Substitutions in a nanobody modeled against bacterial NIF3

We start with a 117-residue nanobody that sits against the strands and loops of its target mainly through CDR3, with help from CDR1, CDR2 and the framework. The target is the bacterial NGG1p interacting factor NIF3.

Target sequence: MYVLVTFVPPDRTEQVLAALFAAGAGRYGTYDHCAFVSSGEGRFRPLSGADPYIGMVGKDERVREDRIELLVSVDVVDQVLKALRESHPYEEPAIYLFPLDGRVFKS

Starting nanobody: QLQLVESGGGLVQAGGSMRLSCAASGSSYVLADGWHRQAPGKQRELVAAIKDDSTNYDDSVKGRFTISRDNTKNTVYLQMNSLKVEDTAVYYCARLTYSHYYYRSYWGQGTQVTVSS

The predicted pose of the binder on its target:
């Protein structure tokens, strides 16, 4: 069992969730469409020489993002990752896949 | 995989007008778009920038140049009016994108603008 985490623009959260659920993510026991979504902000400050200057060097920037987190079984993880990459609005999305310790599950 | 392609440059008489276009490909979170220029022997300089409908211009072009964006065509424009010989330069569009944890800049190849007296 894995926990999958990714970050999306808030206006794309439902689109990405739908793709993940259709691929089999977010299933646990007799429930499906199981996910946790948190709202937050990405933060950064461009330094000189890092980017073409568009009036942003030395200014703190904040970007609204949603953090999607849900369970993914081993049996479907490859198809879920494929669906995520195909539906994600970013060209290079952040995708985290954390294995869960078996001790958190009752046999 | 994001690419920027400029068009619309060329030769124009002083006092004339010209519109540059920058067509973007690829999908990303766009933080800002801008136009820069580089005259022979000079450093590249910011001409105009657009971020969330806010615009910023270099003092040398205020009132003459207008940056705009058409999100449906993923295209950025620079309308240049009342052109002067000192506006002669290669013009580059630039885009700053955000993807969680990192930021990327993209530049077009440039388009020559030549203003003759």
């Amino acid at each position: 069992m894995y926990v999958l985490v990714t970050f999306v623009p808030p206006d794309r959260t439902e689109q990405v969730l739908a793709a993940l659920f259709a691929a089999g993510a977010g299933r646990y026991g007799t429930y499906d469409h199981c996910a946790f979504v948190s709202s937050g902000e990405g933060r950064f400050r461009p330094l000189s020489g890092a980017d073409p200057y568009i009036g942003m060097v030395g200014k703190d920037e904040r970007v609204r993002e949603d953090r999607i987190e849900l369970l993914v079984s081993v049996d479907v993880v490859d198809q879920v990752l494929k669906a995520l990459r195909e539906s994600h609005p970013y060209e290079e999305p952040a995708i985290y896949l954390f294995p869960l310790d078996g001790r958190v599950f009752k046999s | 995989q994001l690419q920027l392609v400029e068009s619309g440059g060329g030769l124009v008489q002083a006092g004339g007008s010209m519109r540059l276009s920058c067509a973007a490909s690829g999908s990303s979170y766009v933080l800002a778009d801008g136009w820069h220029r580089q005259a022979p022997g000079k450093q590249r300089e910011l001409v105009a920038a657009i971020k969330d409908d806010s615009t910023n211009y270099d003092d040398s072009v205020k009132g003459r140049f207008t940056i705009s964006r058409d999100n449906t065509k993923n295209t950025v424009y620079l309308q240049m009016n009342s052109l002067k010989v000192e506006d002669t330069a290669v013009y580059y569009c630039a885009r700053l994108t955000y993807s969680h944890y990192y930021y990327r800049s993209y530049w077009g190849q440039g388009t020559q603008v030549t203003v003759s007296s």

Numbering is sequential along each chain, with no antibody scheme. The binder's Tyr98 and His100 hydrogen-bond to target Glu65, while its Lys51 and Arg104 form salt bridges with target Glu61 and Glu92. All structures and binding effects here are computed, and none has been tested experimentally. Each trial modifies the best design so far, which we call the parent.

1. Our first substitution is Y98E, and the predicted verdict is destabilizing for binding. In CDR3, Tyr98 lies against target Phe44, Val63 and Glu65, and the variant cannot be placed reliably. Glutamate removes the ring and would bring a negative charge near Glu65, a plausible cost in this parent, which we keep.

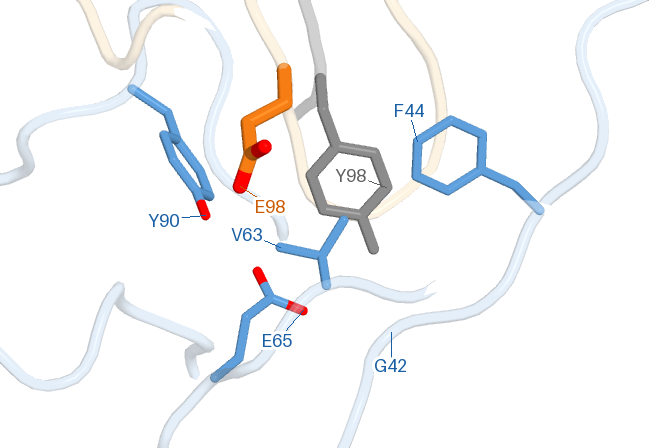
Y98E near target Phe44, Val63 and Glu65, with the old side chain gray, the new one orange and target residues blue. Dashes in these pictures mark polar contacts in a single prediction; some don't hold up in repeat predictions, and the text doesn't count them.

2. S99M, next door in CDR3, is classed as affinity-enhancing in the prediction. Serine touches target Tyr90 and hydrogen-bonds to the backbone of Glu92. Methionine instead lies along Glu91 and Glu92, and binder Thr97 gains a hydrogen bond to Glu91. The longer side chain may bury enough surface to repay the lost bond. We carry S99M forward.

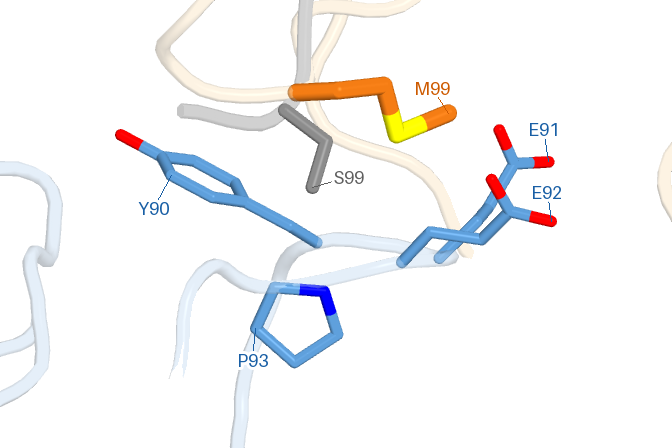
S99M beside target Tyr90, Glu91 and Glu92.

3. The computed effect of Y101L on binding, judged against the parent, is an improvement. This CDR3 tyrosine rests on target Tyr96 and hydrogen-bonds to it, whereas leucine settles against Gly42. Binder Ala32 and His100 also pick up target Ile54 and Tyr90, respectively. A compact nonpolar group may fit better over the glycine, and Leu101 joins the parent.

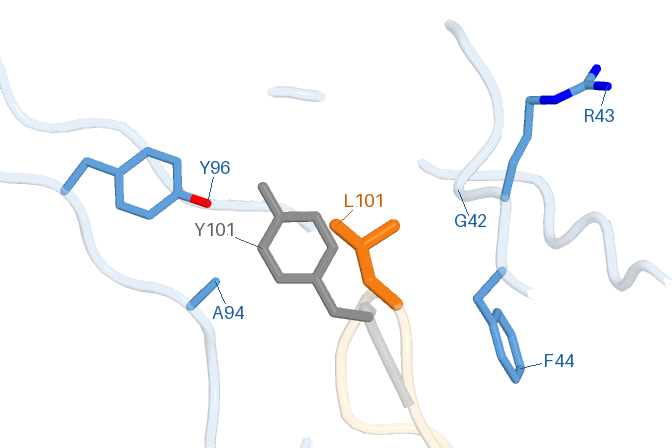
Y101L with target Gly42, Phe44 and Tyr96.

4. L96V makes predicted binding about the same. At the base of CDR3, leucine touches target Ile54 and Met56, and valine keeps both while adding Tyr53. Either side chain seems to suit this hydrophobic loop, and the parent stays.

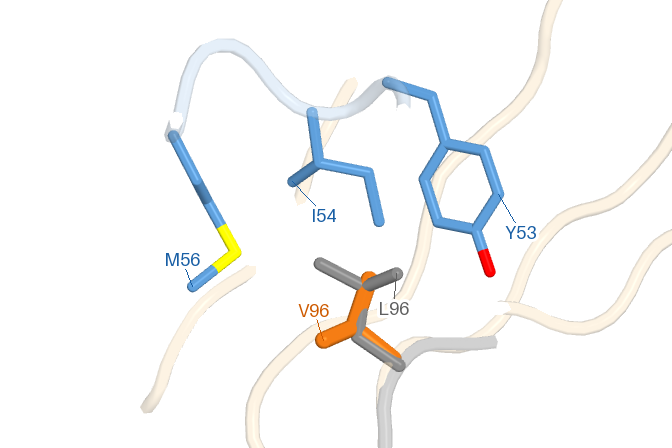
L96V against target Tyr53, Ile54 and Met56.

5. The Y102I variant is one to drop, since it is predicted to bind far worse. CDR3's Tyr102 hydrogen-bonds to target Glu92, and with isoleucine no dependable binding arrangement emerges. Isoleucine has no hydroxyl to offer the carboxylate, though its different shape could also matter.

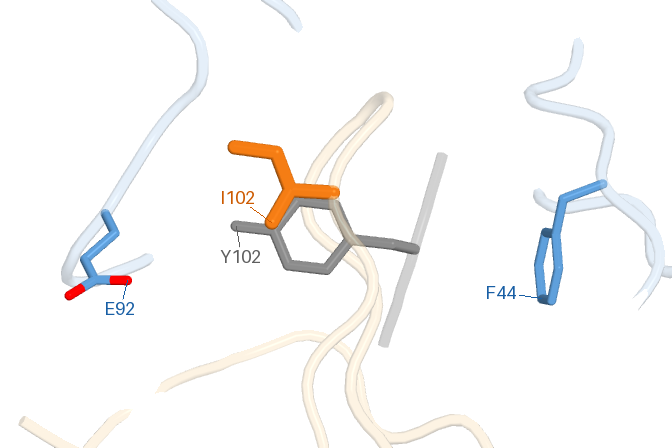
Y102I near target Phe44 and Glu92.

6. For M99W with R104H, the modeled verdict is destabilizing for binding. Tryptophan keeps methionine's contact with target Glu92 but not Glu91. Histidine gives up arginine's salt bridge to Glu92 and finds no lasting partner. Binder Tyr29 gains target Val63, but the binder's Ser28, Thr97 and Tyr102 lose contacts with the two glutamates. A looser hold on that acidic pair is the likely cause, although we cannot divide the blame. Neither substitution is kept.

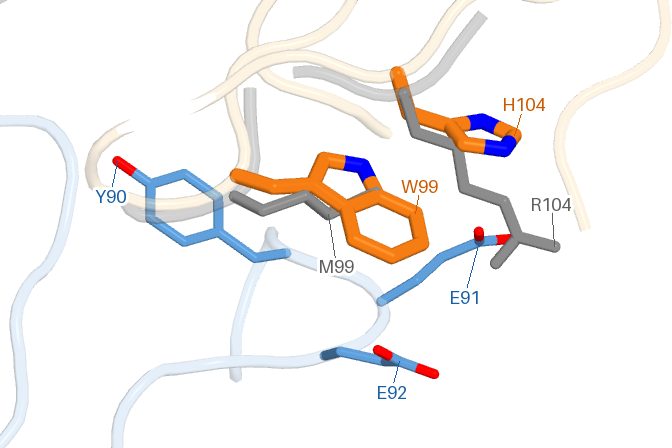
M99W and R104H by target Tyr90, Glu91 and Glu92.

7. L101N is classed as affinity-reducing in the prediction. Leucine's packing against target Gly42 gives way to a hydrogen bond with the backbone of Arg43, and binder Ser28 loses touch with target Glu91. The new bond may not repay the cost of stripping water from an amide, so leucine remains.

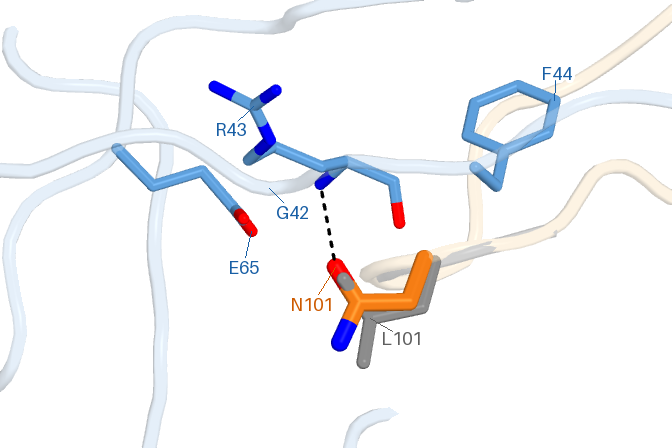
L101N alongside target Gly42, Arg43 and Phe44.

8. The expected effect of K51Y plus Y98T on binding is a large reduction. The parent's Lys51, in CDR2, pairs with target Glu61, and its Tyr98 contacts target Phe44, Val63, Glu65 and Tyr90. The variant has no trustworthy placement. Losing the charge, the broad ring or both could be responsible, and we keep the parent.

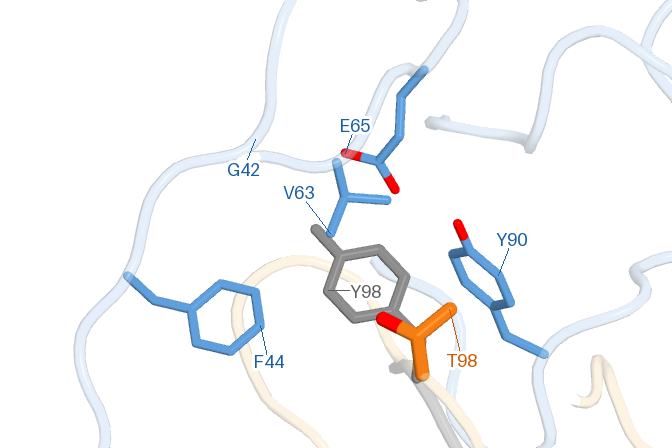
Y98T among target Phe44, Val63, Glu65 and Tyr90.

9. S28G with Y98E makes predicted binding stronger. In CDR1, Ser28 leans on target Glu91, while glycine only grazes it and Pro89. Glu98 gives up most of tyrosine's contacts but touches and hydrogen-bonds to target Tyr90, despite the like charge of nearby Glu65. Binder Tyr29 gains target Asp11 and Arg12, while binder Leu31 and Ala32 lose their packing and Lys51 its salt bridge. Remember that Y98E alone did worse in trial 1. Glycine may let CDR1 resettle, but positions 99 and 101 have also changed since then, so we cannot credit it alone. Both substitutions go forward.

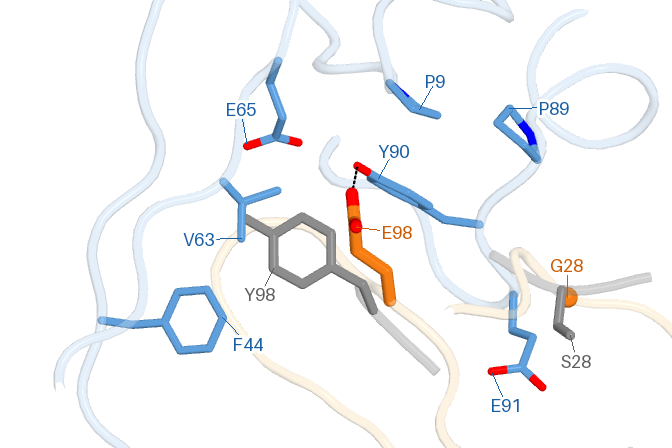
Y98E and S28G with target Glu65, Pro89, Tyr90 and Glu91.

10. For M99D with L101G, the computed verdict is strongly destabilizing for binding. In this parent, Met99 lies against target Tyr90 and Glu91, and Leu101 against target Gly42 and Phe44. The variant's position is uncertain. Aspartate would put a negative charge beside an acidic loop, and glycine removes a packing side chain, so either could hurt. We keep neither.

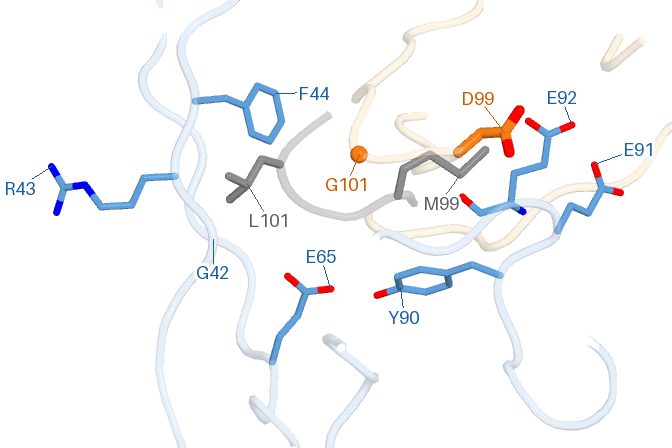
M99D and L101G near target Gly42, Phe44, Tyr90 and Glu91.

11. Y29R with Y106R is classed as sharply affinity-reducing in the prediction. The binder's Tyr29 nestles among target Pro9, Asp11, Arg12, Pro89 and Tyr90, and its Tyr106, in CDR3, touches and hydrogen-bonds to target Glu91. The arginines yield no convincing complex, which suggests that charge complementary to the nearby acids cannot replace the fit of at least one ring. The parent stands.

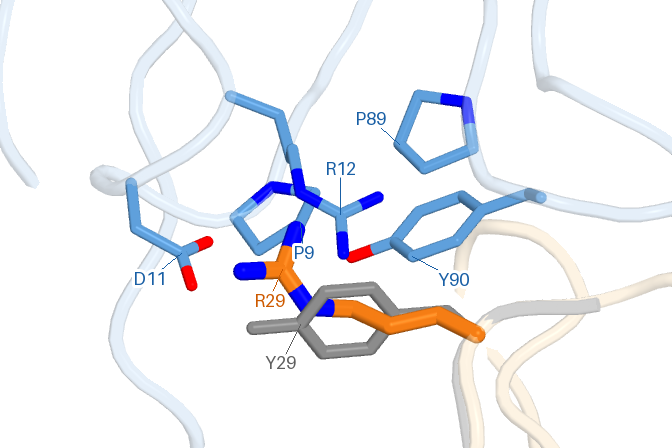
Y29R laid onto the parent's pose, with target Pro9, Asp11, Arg12, Pro89 and Tyr90.

12. The modeled effect of D33T plus L101F on binding is a large reduction. CDR1's Asp33 hydrogen-bonds through its backbone to target Tyr53, and binder Leu101 covers target Gly42 and Phe44. We have no reliable new contacts to explain the result. Threonine might reshape CDR1, or phenylalanine might be too bulky, and both are set aside.

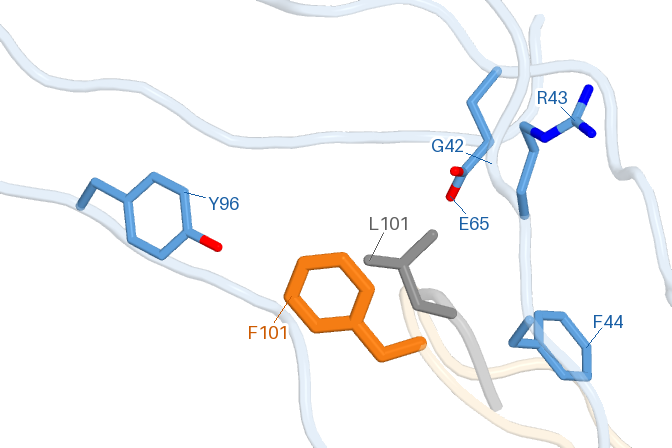
L101F beside target Gly42, Phe44 and Tyr96.

13. H100R with R104K makes predicted binding far weaker. Binder His100 fits among target Phe7, Glu65, Tyr90 and Ala94, hydrogen-bonding to Glu65, while binder Arg104 pairs with target Glu92. Both replacements are positive, yet the variant finds no well-defined seat on this acidic surface. Shape and hydrogen-bond geometry probably matter at one or both sites, and the parent is unchanged.

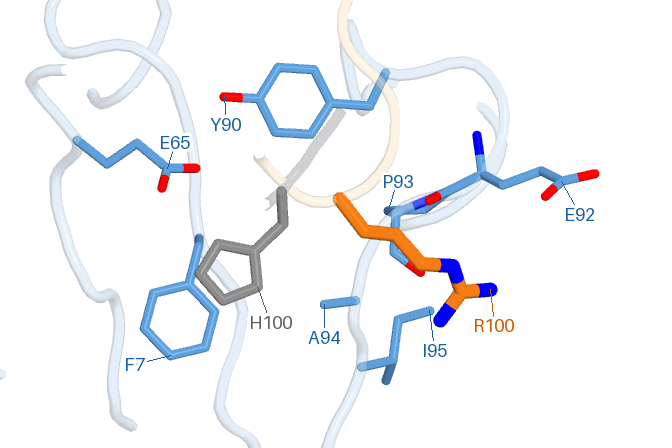
H100R laid onto the parent's pose, with target Phe7, Glu65, Tyr90 and Ala94.

14. The L96V variant, made now in the current parent, brings no real gain or loss in predicted binding. Leucine touches target Tyr53 and Met56, valine reaches only Tyr53, and binder His36 loses target Ile54. This patch again seems tolerant of a small trim. Leu96 stays.

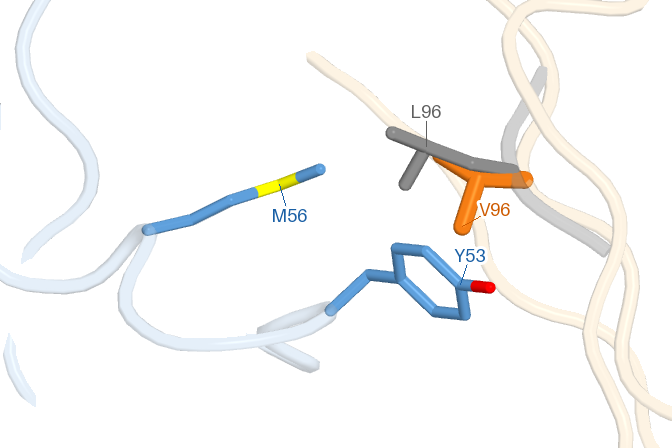
L96V with target Tyr53 and Met56.

15. For L31Y with Y103L, the predicted verdict is stabilizing for binding. CDR1's Leu31 has no consistent contact, but tyrosine reaches target Met56 and Val63 and hydrogen-bonds to Glu61. In CDR3, Leu103 gives up tyrosine's bond to that same glutamate while still covering target Phe44 and Met56. Binder Glu98 gains target Val63, though binder Tyr29, Ala94 and Leu101 shed some contact. Glu61 thus passes from one binder loop to another, and the wider role for CDR1 may explain the gain. We carry the pair forward.

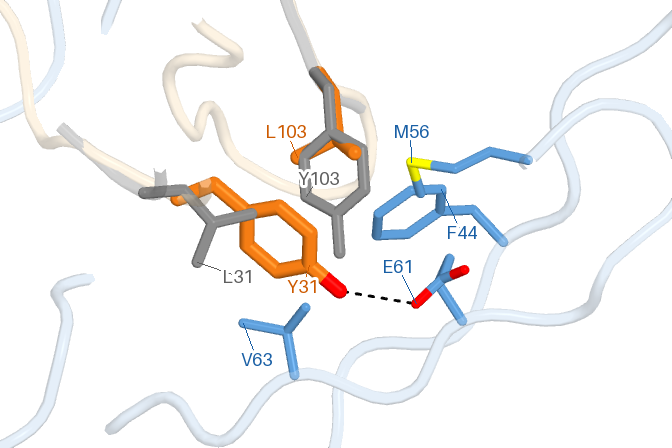
Y103L and L31Y around target Phe44, Met56, Glu61 and Val63.

16. Y29T with R104I is classed as strongly affinity-reducing in the prediction. Of tyrosine's target partners, threonine keeps only Tyr90. Isoleucine merely brushes target Asp51 and Glu92, where arginine forms salt bridges with Glu91 and Glu92. Binder Thr97 and Glu98 also lose hydrogen bonds. Glu98 moves away from target Glu65 and binder Ser105 bonds to Asp51, but this apparently cannot offset the lost packing and charge pairing. We keep the parent.

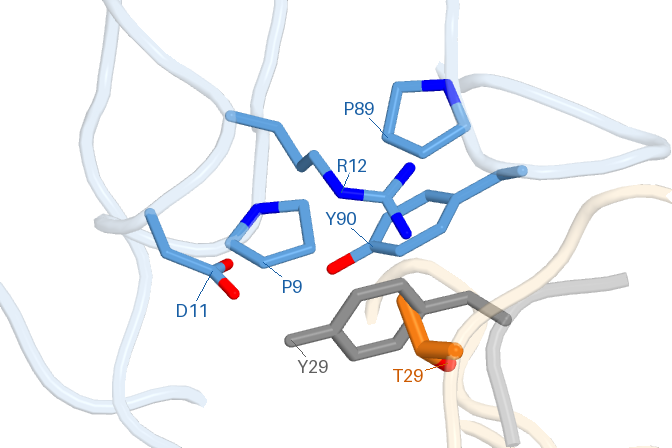
Y29T with target Pro9, Asp11, Arg12, Pro89 and Tyr90.

17. The computed effect of Y29T alone on binding is a reduction. Threonine touches target Tyr90 and hydrogen-bonds to the backbone of Pro89, but no longer reaches Pro9, Asp11 or Arg12. Binder Ser105 gains a bond to the backbone of target Asp51, while binder Arg104 loses its bridge to Glu91. Threonine seems too short for this site, and the steeper fall in trial 16 suggests that R104I carries its own cost. Tyr29 stays.

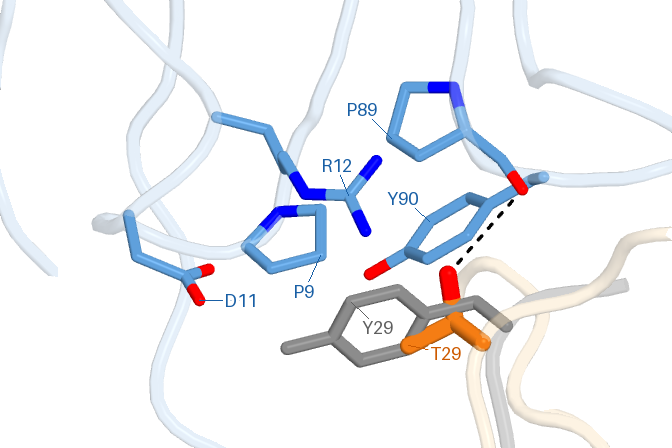
Y29T near target Pro9, Asp11, Pro89 and Tyr90.

The best design, then, comes from trial 15 and carries S28G, L31Y, Y98E, S99M, Y101L and Y103L. It is predicted to bind far better than the starting nanobody, with moderate confidence in the modeled interface.

Final nanobody: QLQLVESGGGLVQAGGSMRLSCAASGSGYVYADGWHRQAPGKQRELVAAIKDDSTNYDDSVKGRFTISRDNTKNTVYLQMNSLKVEDTAVYYCARLTEMHLYLRSYWGQGTQVTVSS

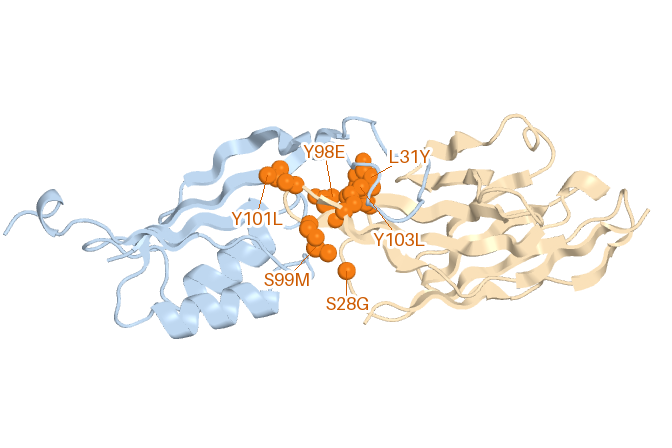
The whole final complex, with the target pale blue, the binder pale orange and side chains that differ from the start as orange spheres.

So what does this target want? Around its acidic Glu91 and Glu92, the predictions favor an arginine at binder position 104, hydroxyl donors at 97, 102 and 106, and methionine packing at 99. Over the target's Gly42, Phe44 and Met56, they favor medium-sized nonpolar side chains, with leucines at binder positions 101 and 103, the latter tested only alongside Tyr31. Binder His100 holds target Glu65 and Phe7, and position 96 accepts leucine or valine. In CDR1, the favored design has tyrosine at 29 to span target Asp11 and Tyr90, and at 31 to reach target Glu61.

The predictions argue against shortening the binder's Tyr29 to threonine, replacing its Tyr102 with isoleucine or putting a polar amide at 101. Every pair that replaces Arg104 fares worse, as do the pairs that introduce arginine near the target's acids. Glutamate at 98 is favored only in company with other substitutions, so judge each change in the parent that will carry it.